# Designing a nanobody against a DUF2087 protein

The target is the DUF2087 domain-containing protein of *Fusibacter ferrireducens*.

Target sequence: MQQGIERFLDEEGKLKLWPAKKAVQEQIYAHLAQKFTPGRDYTEHEVNAILASWHTFGDLFLLRRGLIESGWLLRERNGSRYWRNPERNEEQA

Starting nanobody, numbered sequentially along the chain: QVQLQESGGGLVQAGGSLRLSCAVSGITASTANMYWYRQAPGKQRELVAIIDPGGGTIYADSAKGRFTISRDNTKNTVYLQMDNLKPEDTAVYYCNAEWGIKQYWGQGTQVTVSS

Computed backbone of the complex, before any changes:
């Protein structure tokens, strides 16, 4: 499926630009969520390492926060554990 | 009030080294995710390195093997040791603290690497 987000990715699929439109931002979050394995638990360090590998522009905090706020990732309130939201795993299969 | 003050930038020859410092006040740096970012002329800002509260570190591909982030908890200061510098490392380097749901930025320090 042709994605409206290609212009925001480099040829390796890393996010290189941040879009202004929220609808495109949601597609970016869905794209980044696919880098996380469903059913796996992650520490915040591991989440940050994945995000650092999949973007080249500069606000990892906003990406992680956006993944949580969009509901693609869930976490413990103290940040000790992150995981893919099982209710959204099939939305982007 | 939270303040981040970068220092240690300057002009250096290619192959040289610099150590950047980020003096943190108003929060305890060891309880925050601490970041270095950089922005070169005409480019978007990019992540360089992270140090988390547990001391774990993460580096962008452009920094791996050449740059080291560290923290001195007694001085409440975060460092970026930059070795084997290249002209493409020329940028303004920014310190950023993620503490709770907030983030704070320094004003940046200029690094210029001449060939």
């Amino acid at each position: 499926m042709q994605q409206g987000i290609e212009r925001f990715l480099d040829e390796e699929g890393k996010l290189k630009l941040w879009p202004a439109k929220k609808a495109v931002q949601e597609q970016i979050y869905a794209h980044l969520a696919q880098k996380f394995t469903p059913g796996r638990d992650y520490t915040e360090h591991e989440v940050n390492a994945i995000l650092a590998s999949w973007h080249t522009f500069g606000d990892l905090f906003l990406l992680r926060r956006g993944l949580i706020e969009s509901g693609w990732l869930l976490r413990e309130r103290n940040g000790s554990r992150y995981w893919r939201n099982p209710e959204r795993n099939e939305e982007q299969a | 009030q939270v303040q981040l003050q970068e220092s240690g930038g300057g002009l250096v020859q290619a192959g040289g080294s610099l150590r950047l410092s980020c003096a943190v006040s108003g929060i305890t740096a060891s309880t925050a995710n601490m970041y270095w970012y950089r922005q070169a002329p005409g480019k978007q800002r990019e992540l360089v390195a992270i140090i988390d509260p547990g001391g774990g570190t993460i580096y962008a591909d452009s920094a791996k093997g050449r740059f080291t982030i560290s923290r001195d908890n007694t001085k409440n200061t975060v460092y970026l040791q930059m070795d084997n510098l290249k002209p493409e490392d020329t940028a303004v380097y920014y310190c950023n603290a993620e503490w709770g749901i907030k983030q704070y930025w320094g004003q940046g320090t200029q690094v210029t690497v001449s060939s």

All structures and binding effects described here are computed predictions, not experimental measurements.

## CDR3 and CDR1 around target Glu44 and Phe61

The first step, E98L in CDR3, is predicted to be severely damaging. Binder Glu98 lies against target Phe61 and forms a salt bridge with target Arg64, although it also sits near the like charge of target Glu44. With leucine, the nanobody can no longer be placed reliably on the target. Leucine could cover an aromatic ring but cannot pair with arginine, which suggests that the salt bridge outweighs any repulsion. Glu98 stays.

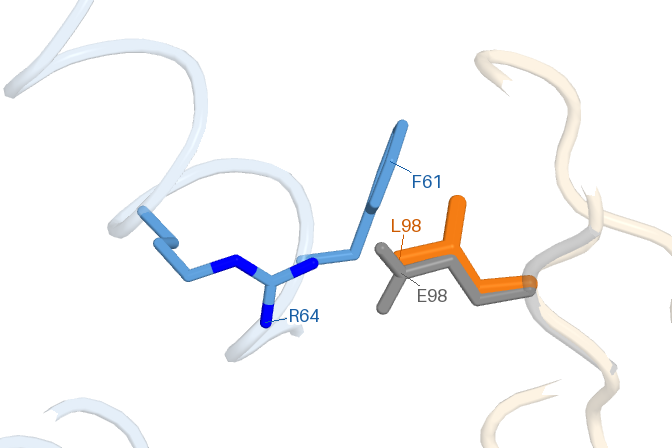
E98L is overlaid on the earlier design's pose, with the old side chain in gray, the new one in orange, and target Phe61 and Arg64 in blue. Only one of the repeated predictions is pictured each time, with dashes for its possible hydrogen bonds; the text follows the consensus of the predictions, so the two can differ.

With Q103E, also in CDR3, the nanobody is predicted to bind more tightly. Glutamine and glutamate both rest against target Phe61, but the new carboxylate lies near the negative charge of target Asp59. Elsewhere, binder Arg45 loses a hydrogen bond to the backbone of target Gly58. Neither difference looks favorable, so the contacts do not explain the gain. Q103E is carried forward in the working design, the best sequence so far and the basis for each new comparison.

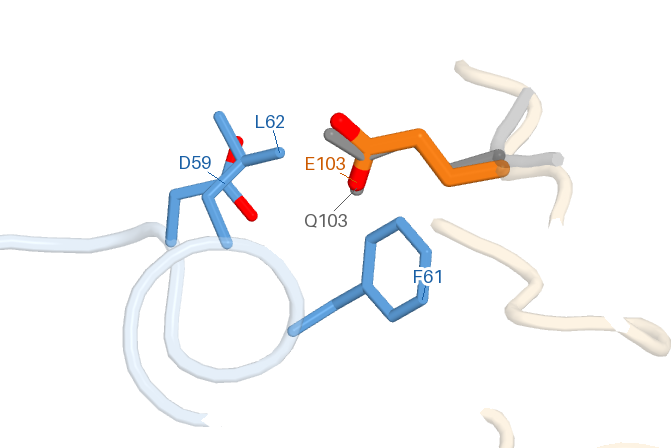
Q103E is shown with target Asp59, Phe61 and Leu62.

In CDR1, N33S is predicted to weaken binding greatly. Binder Asn33 forms a hydrogen bond with target Glu44, and the serine variant has no dependable binding geometry. Serine can also donate a hydrogen bond, but it is shorter and may be unable to reach the carboxylate. The working design keeps Asn33.

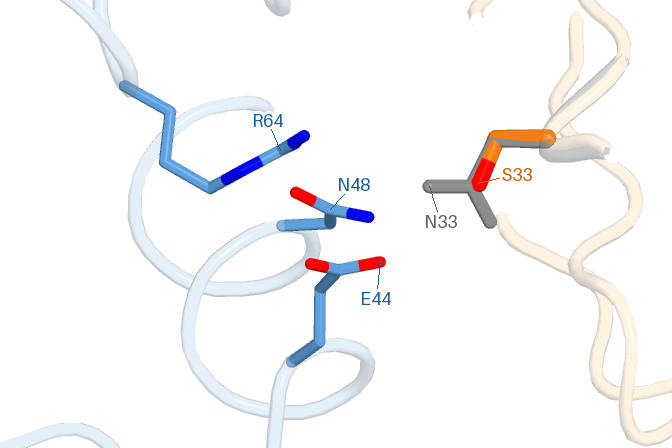
N33S is overlaid on the earlier pose beside target Glu44, Asn48 and Arg64.

The nearby CDR1 change Y35R is predicted to be highly damaging. Binder Tyr35 makes a nonpolar contact with target Leu60, whereas the arginine variant yields no convincing complex. A plausible cause is the cost of putting a charged group against a hydrophobic side chain, where it would give up water with little in return. The change is discarded.

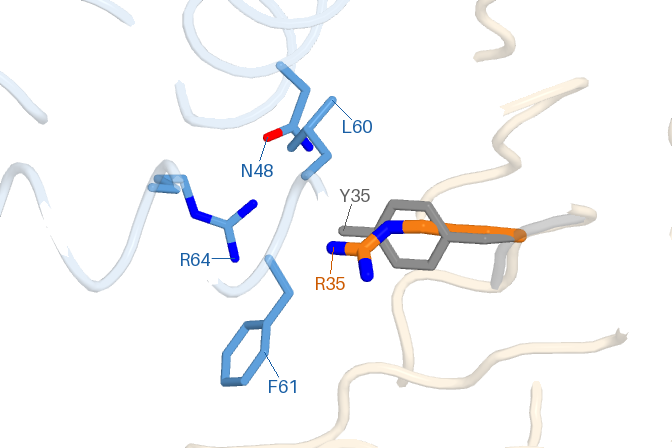
Y35R is superimposed on the earlier pose with target Asn48, Leu60, Phe61 and Arg64.

At the same position, Y35V is predicted to be tolerated, with binding about unchanged. Valine meets target Phe61 instead of Leu60, and the surrounding contacts shift. Binder Asn33 also reaches target Phe61, while binder Gln44 and Arg45 gain hydrogen bonds to the target backbone at Lys16 and Gly58, respectively. In exchange, binder Tyr37 loses its contact with target Asp59 and its hydrogen bond to the Leu60 backbone, and binder Leu47 leaves target Ala52. These gains and losses appear to cancel, so a smaller nonpolar side chain can serve here. With no clear advantage, Tyr35 is retained.

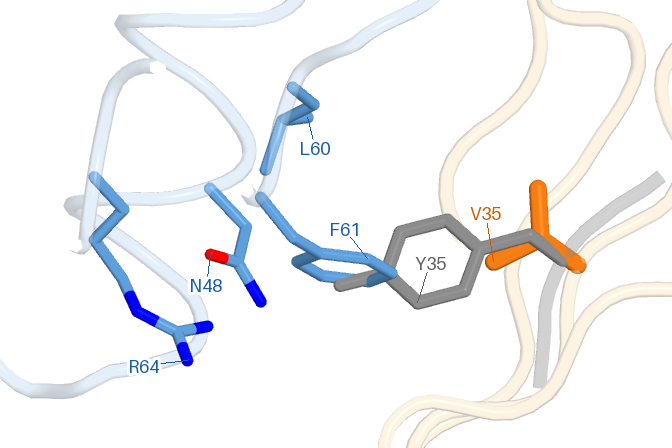
Y35V is shown among target Asn48, Leu60, Phe61 and Arg64.

## CDR2 and the target helix bearing His45

The next step makes G56D in CDR2, and the variant is predicted to bind far more weakly. Binder Gly56 only grazes target His45, yet with aspartate the placement of the nanobody becomes uncertain. So slight a contact hardly accounts for the loss. Glycine fits tight spaces and adopts backbone angles that other residues resist, and either property may matter in this loop. Gly56 stays.

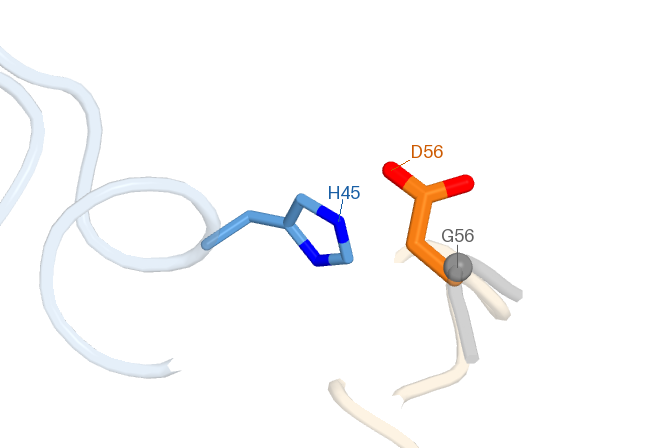
G56D is shown next to target His45.

D52N is predicted to be strongly damaging. Binder Asp52 forms a hydrogen bond with target His45, and no reliable complex emerges with asparagine. The two side chains are almost the same size, but the amide removes the negative charge and replaces an acceptor oxygen with a donor group. The histidine may therefore need a carboxylate as its partner. The change is dropped.

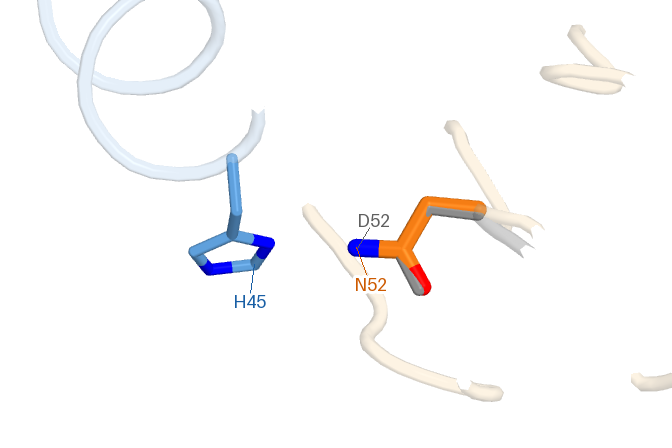
D52N is overlaid on the earlier pose next to target His45.

With D52Y, binding is also predicted to be much weaker. The aspartate that bonds to target His45 is gone, and the model cannot settle on a binding orientation. A bulky ring may crowd the target helix, but asparagine fares badly without that bulk, so loss of the carboxylate is the simpler explanation for both results. The working design retains Asp52.

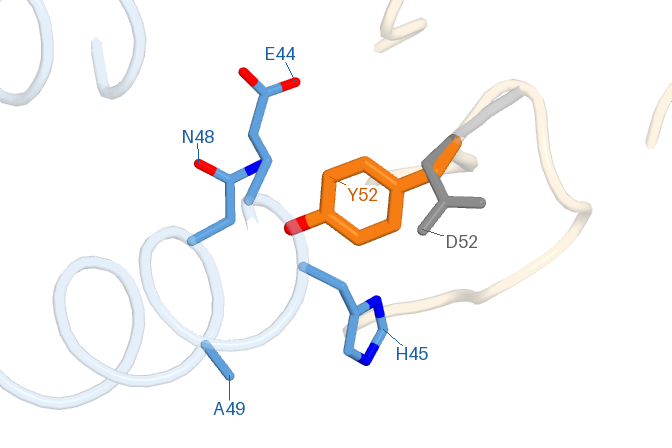
D52Y is superimposed on the earlier pose with target Glu44, His45, Asn48 and Ala49.

Further along CDR2, I58Y is predicted to be very damaging. Binder Ile58 fits against target His45, Asn48 and Ala49, which lie together on one side of the helix. The tyrosine variant has no well-defined bound arrangement. Its longer, rigid side chain probably cannot occupy the space that suits a compact, branched one, and Ile58 is kept.

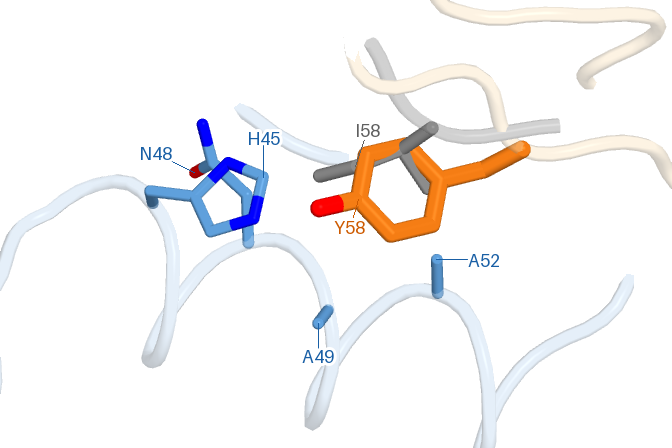
I58Y is shown with target His45, Asn48, Ala49 and Ala52.

## The middle of CDR3

The change I101D is predicted to be advantageous. Binder Ile101 makes only glancing contact with target Phe61 and Arg65, whereas aspartate forms a salt bridge with Arg75 on a target strand. The gain likely comes from exchanging an underused hydrophobic group for a charge with a partner in reach. The working design now carries Q103E+I101D.

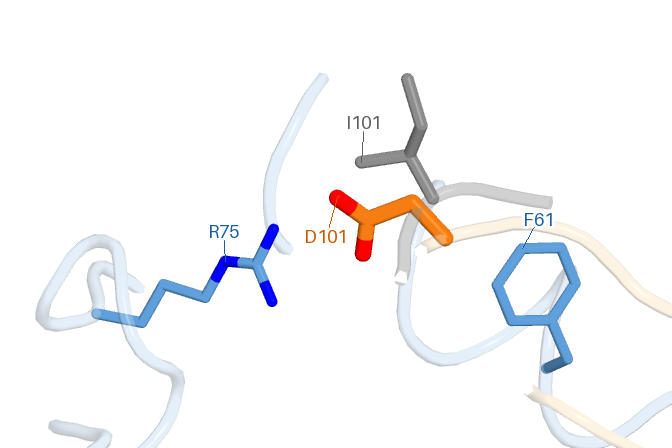
I101D is shown with target Phe61 and Arg75.

One residue earlier, G100D is predicted to be tolerated, leaving binding much as it was. Neither glycine nor aspartate keeps a lasting contact with the target. Comparison with the previous step suggests that simply adding negative charge to this loop is not enough, and that its location matters. Gly100 remains.

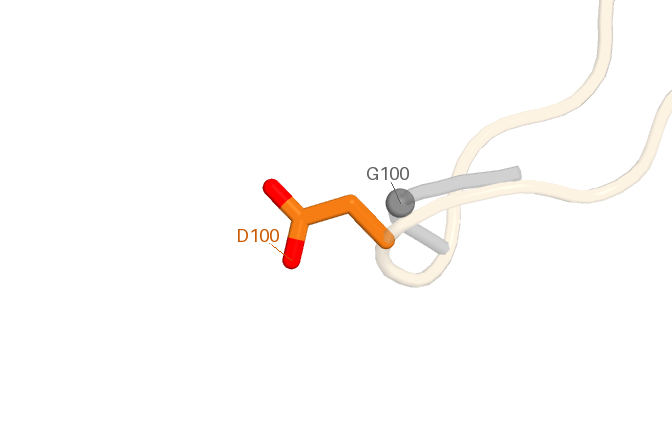
G100D is shown with no target residue near enough to draw.

The W99Y variant is predicted to bind about as tightly as the working design. Binder position 99 has no persistent target partner with either aromatic side chain, so shrinking the ring presumably removes little from the interface. The change is not carried forward.

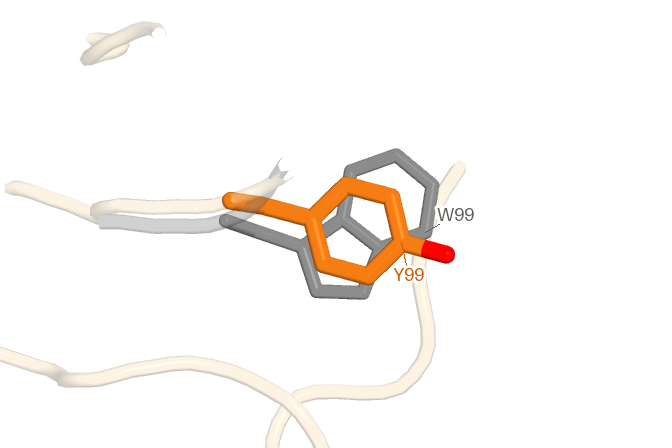
W99Y is shown without target residues, as none lies close by.

## The flanks of CDR2

At the start of CDR2, I50W is predicted to weaken binding sharply. Binder Ile50 lightly brushes target Asn48 and Leu60, and with tryptophan the modelled complex becomes unreliable. A light contact need not mean that there is room to fill: the large indole may push the surfaces apart or disturb neighboring binder side chains. Ile50 stays.

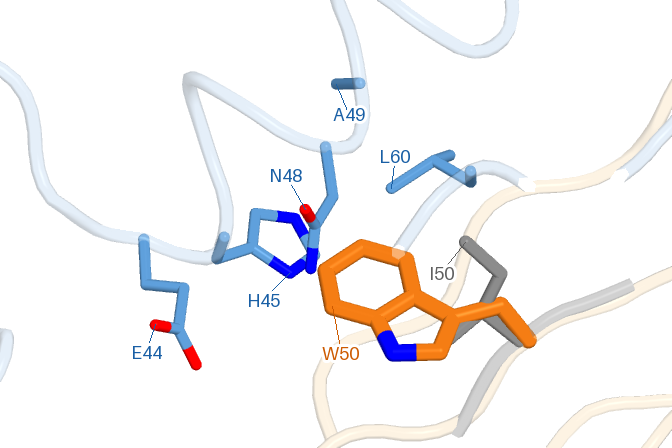
I50W is overlaid on the earlier pose with target Glu44, His45, Asn48, Ala49 and Leu60.

With T57P, the nanobody is predicted to bind more tightly. Binder Thr57 has only a marginal contact with target His45, and proline has no sustained contact of its own. The additions appear at binder Asp52, which now lies snugly against target His45 and gains a hydrogen bond to target Asn48. Because proline restricts the backbone, it may hold CDR2 in a shape that presents Asp52 better. T57P joins the working design.

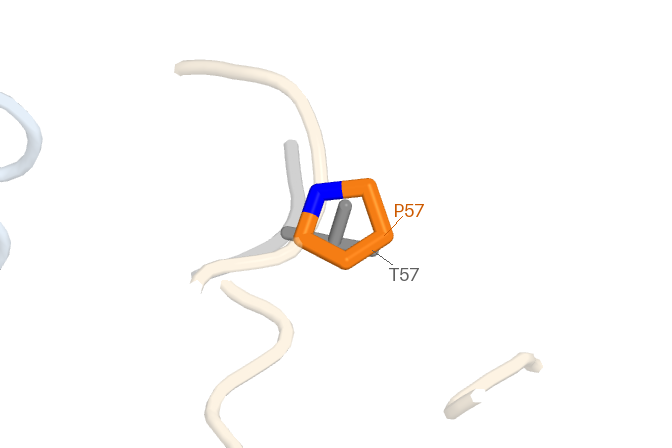
T57P is shown with no target residue close enough to include.

## CDR3 beside target Asp59 and Phe61

Back in CDR3, E103S is predicted to be damaging. Serine preserves the contact with target Phe61 and removes the like-charge pairing between binder Glu103 and target Asp59. That would ordinarily seem helpful, so the local contacts leave this loss unexplained. Glu103 is kept.

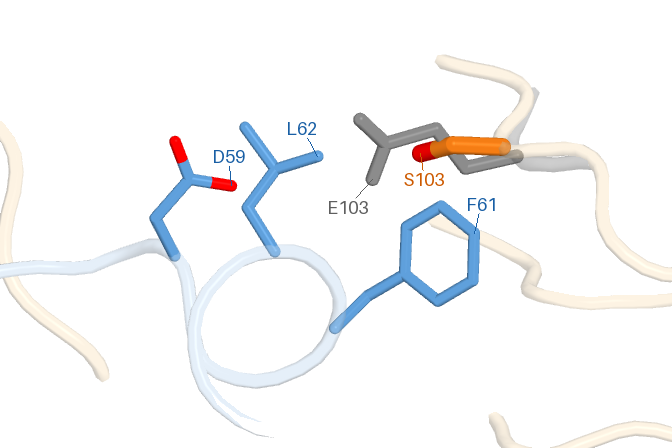
E103S is shown beside target Asp59, Phe61 and Leu62.

The E103I variant is likewise predicted to bind more weakly. Isoleucine also touches target Phe61 without placing a charge near target Asp59. Glutamate thus outperforms glutamine, serine and isoleucine, although all meet the same ring. Its charge may help through longer-range electrostatics or an effect on loop shape, but the contacts establish neither. The working design is unchanged.

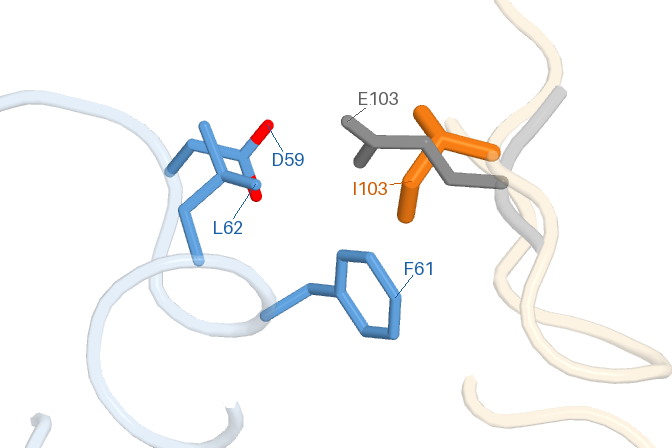
E103I is shown beside target Asp59, Phe61 and Leu62.

## The whole interface

The best design carries T57P+I101D+Q103E. It is predicted to bind far more tightly than the starting nanobody, and its interface is modelled with confidence.

Final sequence: QVQLQESGGGLVQAGGSLRLSCAVSGITASTANMYWYRQAPGKQRELVAIIDPGGGPIYADSAKGRFTISRDNTKNTVYLQMDNLKPEDTAVYYCNAEWGDKEYWGQGTQVTVSS

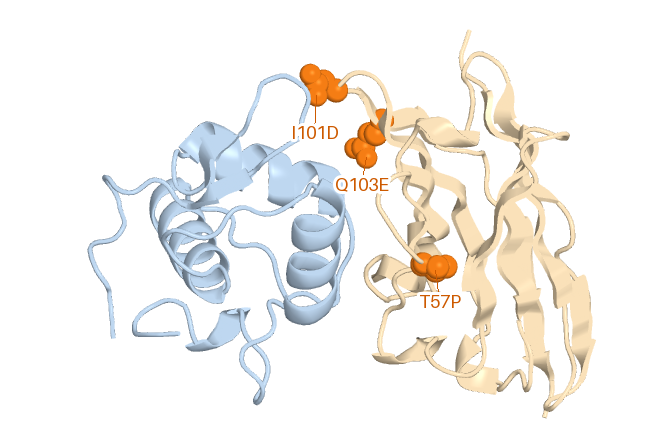
The final complex is shown with the target in pale blue, the binder in pale orange, and the side chains of T57P+I101D+Q103E as orange spheres.

The predictions favor a binder with precisely placed acidic side chains. Binder Asp52 bonds to target His45 and Asn48, binder Glu98 pairs with target Arg64 while covering Phe61, and binder Asp101 pairs with target Arg75. Glutamate is also preferred at binder position 103, for reasons that remain unclear. At binder position 33, asparagine supplies a hydrogen bond to target Glu44.

Shape matters alongside charge. The models favor isoleucine over large aromatic residues at binder positions 50 and 58, glycine at 56, and proline at 57. Binder position 35 accepts tyrosine or valine against the hydrophobic target residues Leu60 and Phe61.

The nanobody framework also contributes, although no step tests it. Its Tyr37 lies against target Gly58 and Asp59 and bonds to the Leu60 backbone. Binder Gln44 meets target Phe57 and the Lys16 backbone, and binder Arg45 pairs backbone to backbone with target Gly58. Binder Leu47 contacts target Ala52, while binder Asp61 forms a salt bridge with target Lys14 despite the nearby target Glu12.

In the binder, the predictions argue against removing the carboxylates at 52, 98 or 103, shortening Asn33 to serine, placing arginine at 35 or aspartate at 56, and adding bulky rings at 50 or 58. Positions 99 and 100 make no lasting target contact and appear to offer more freedom.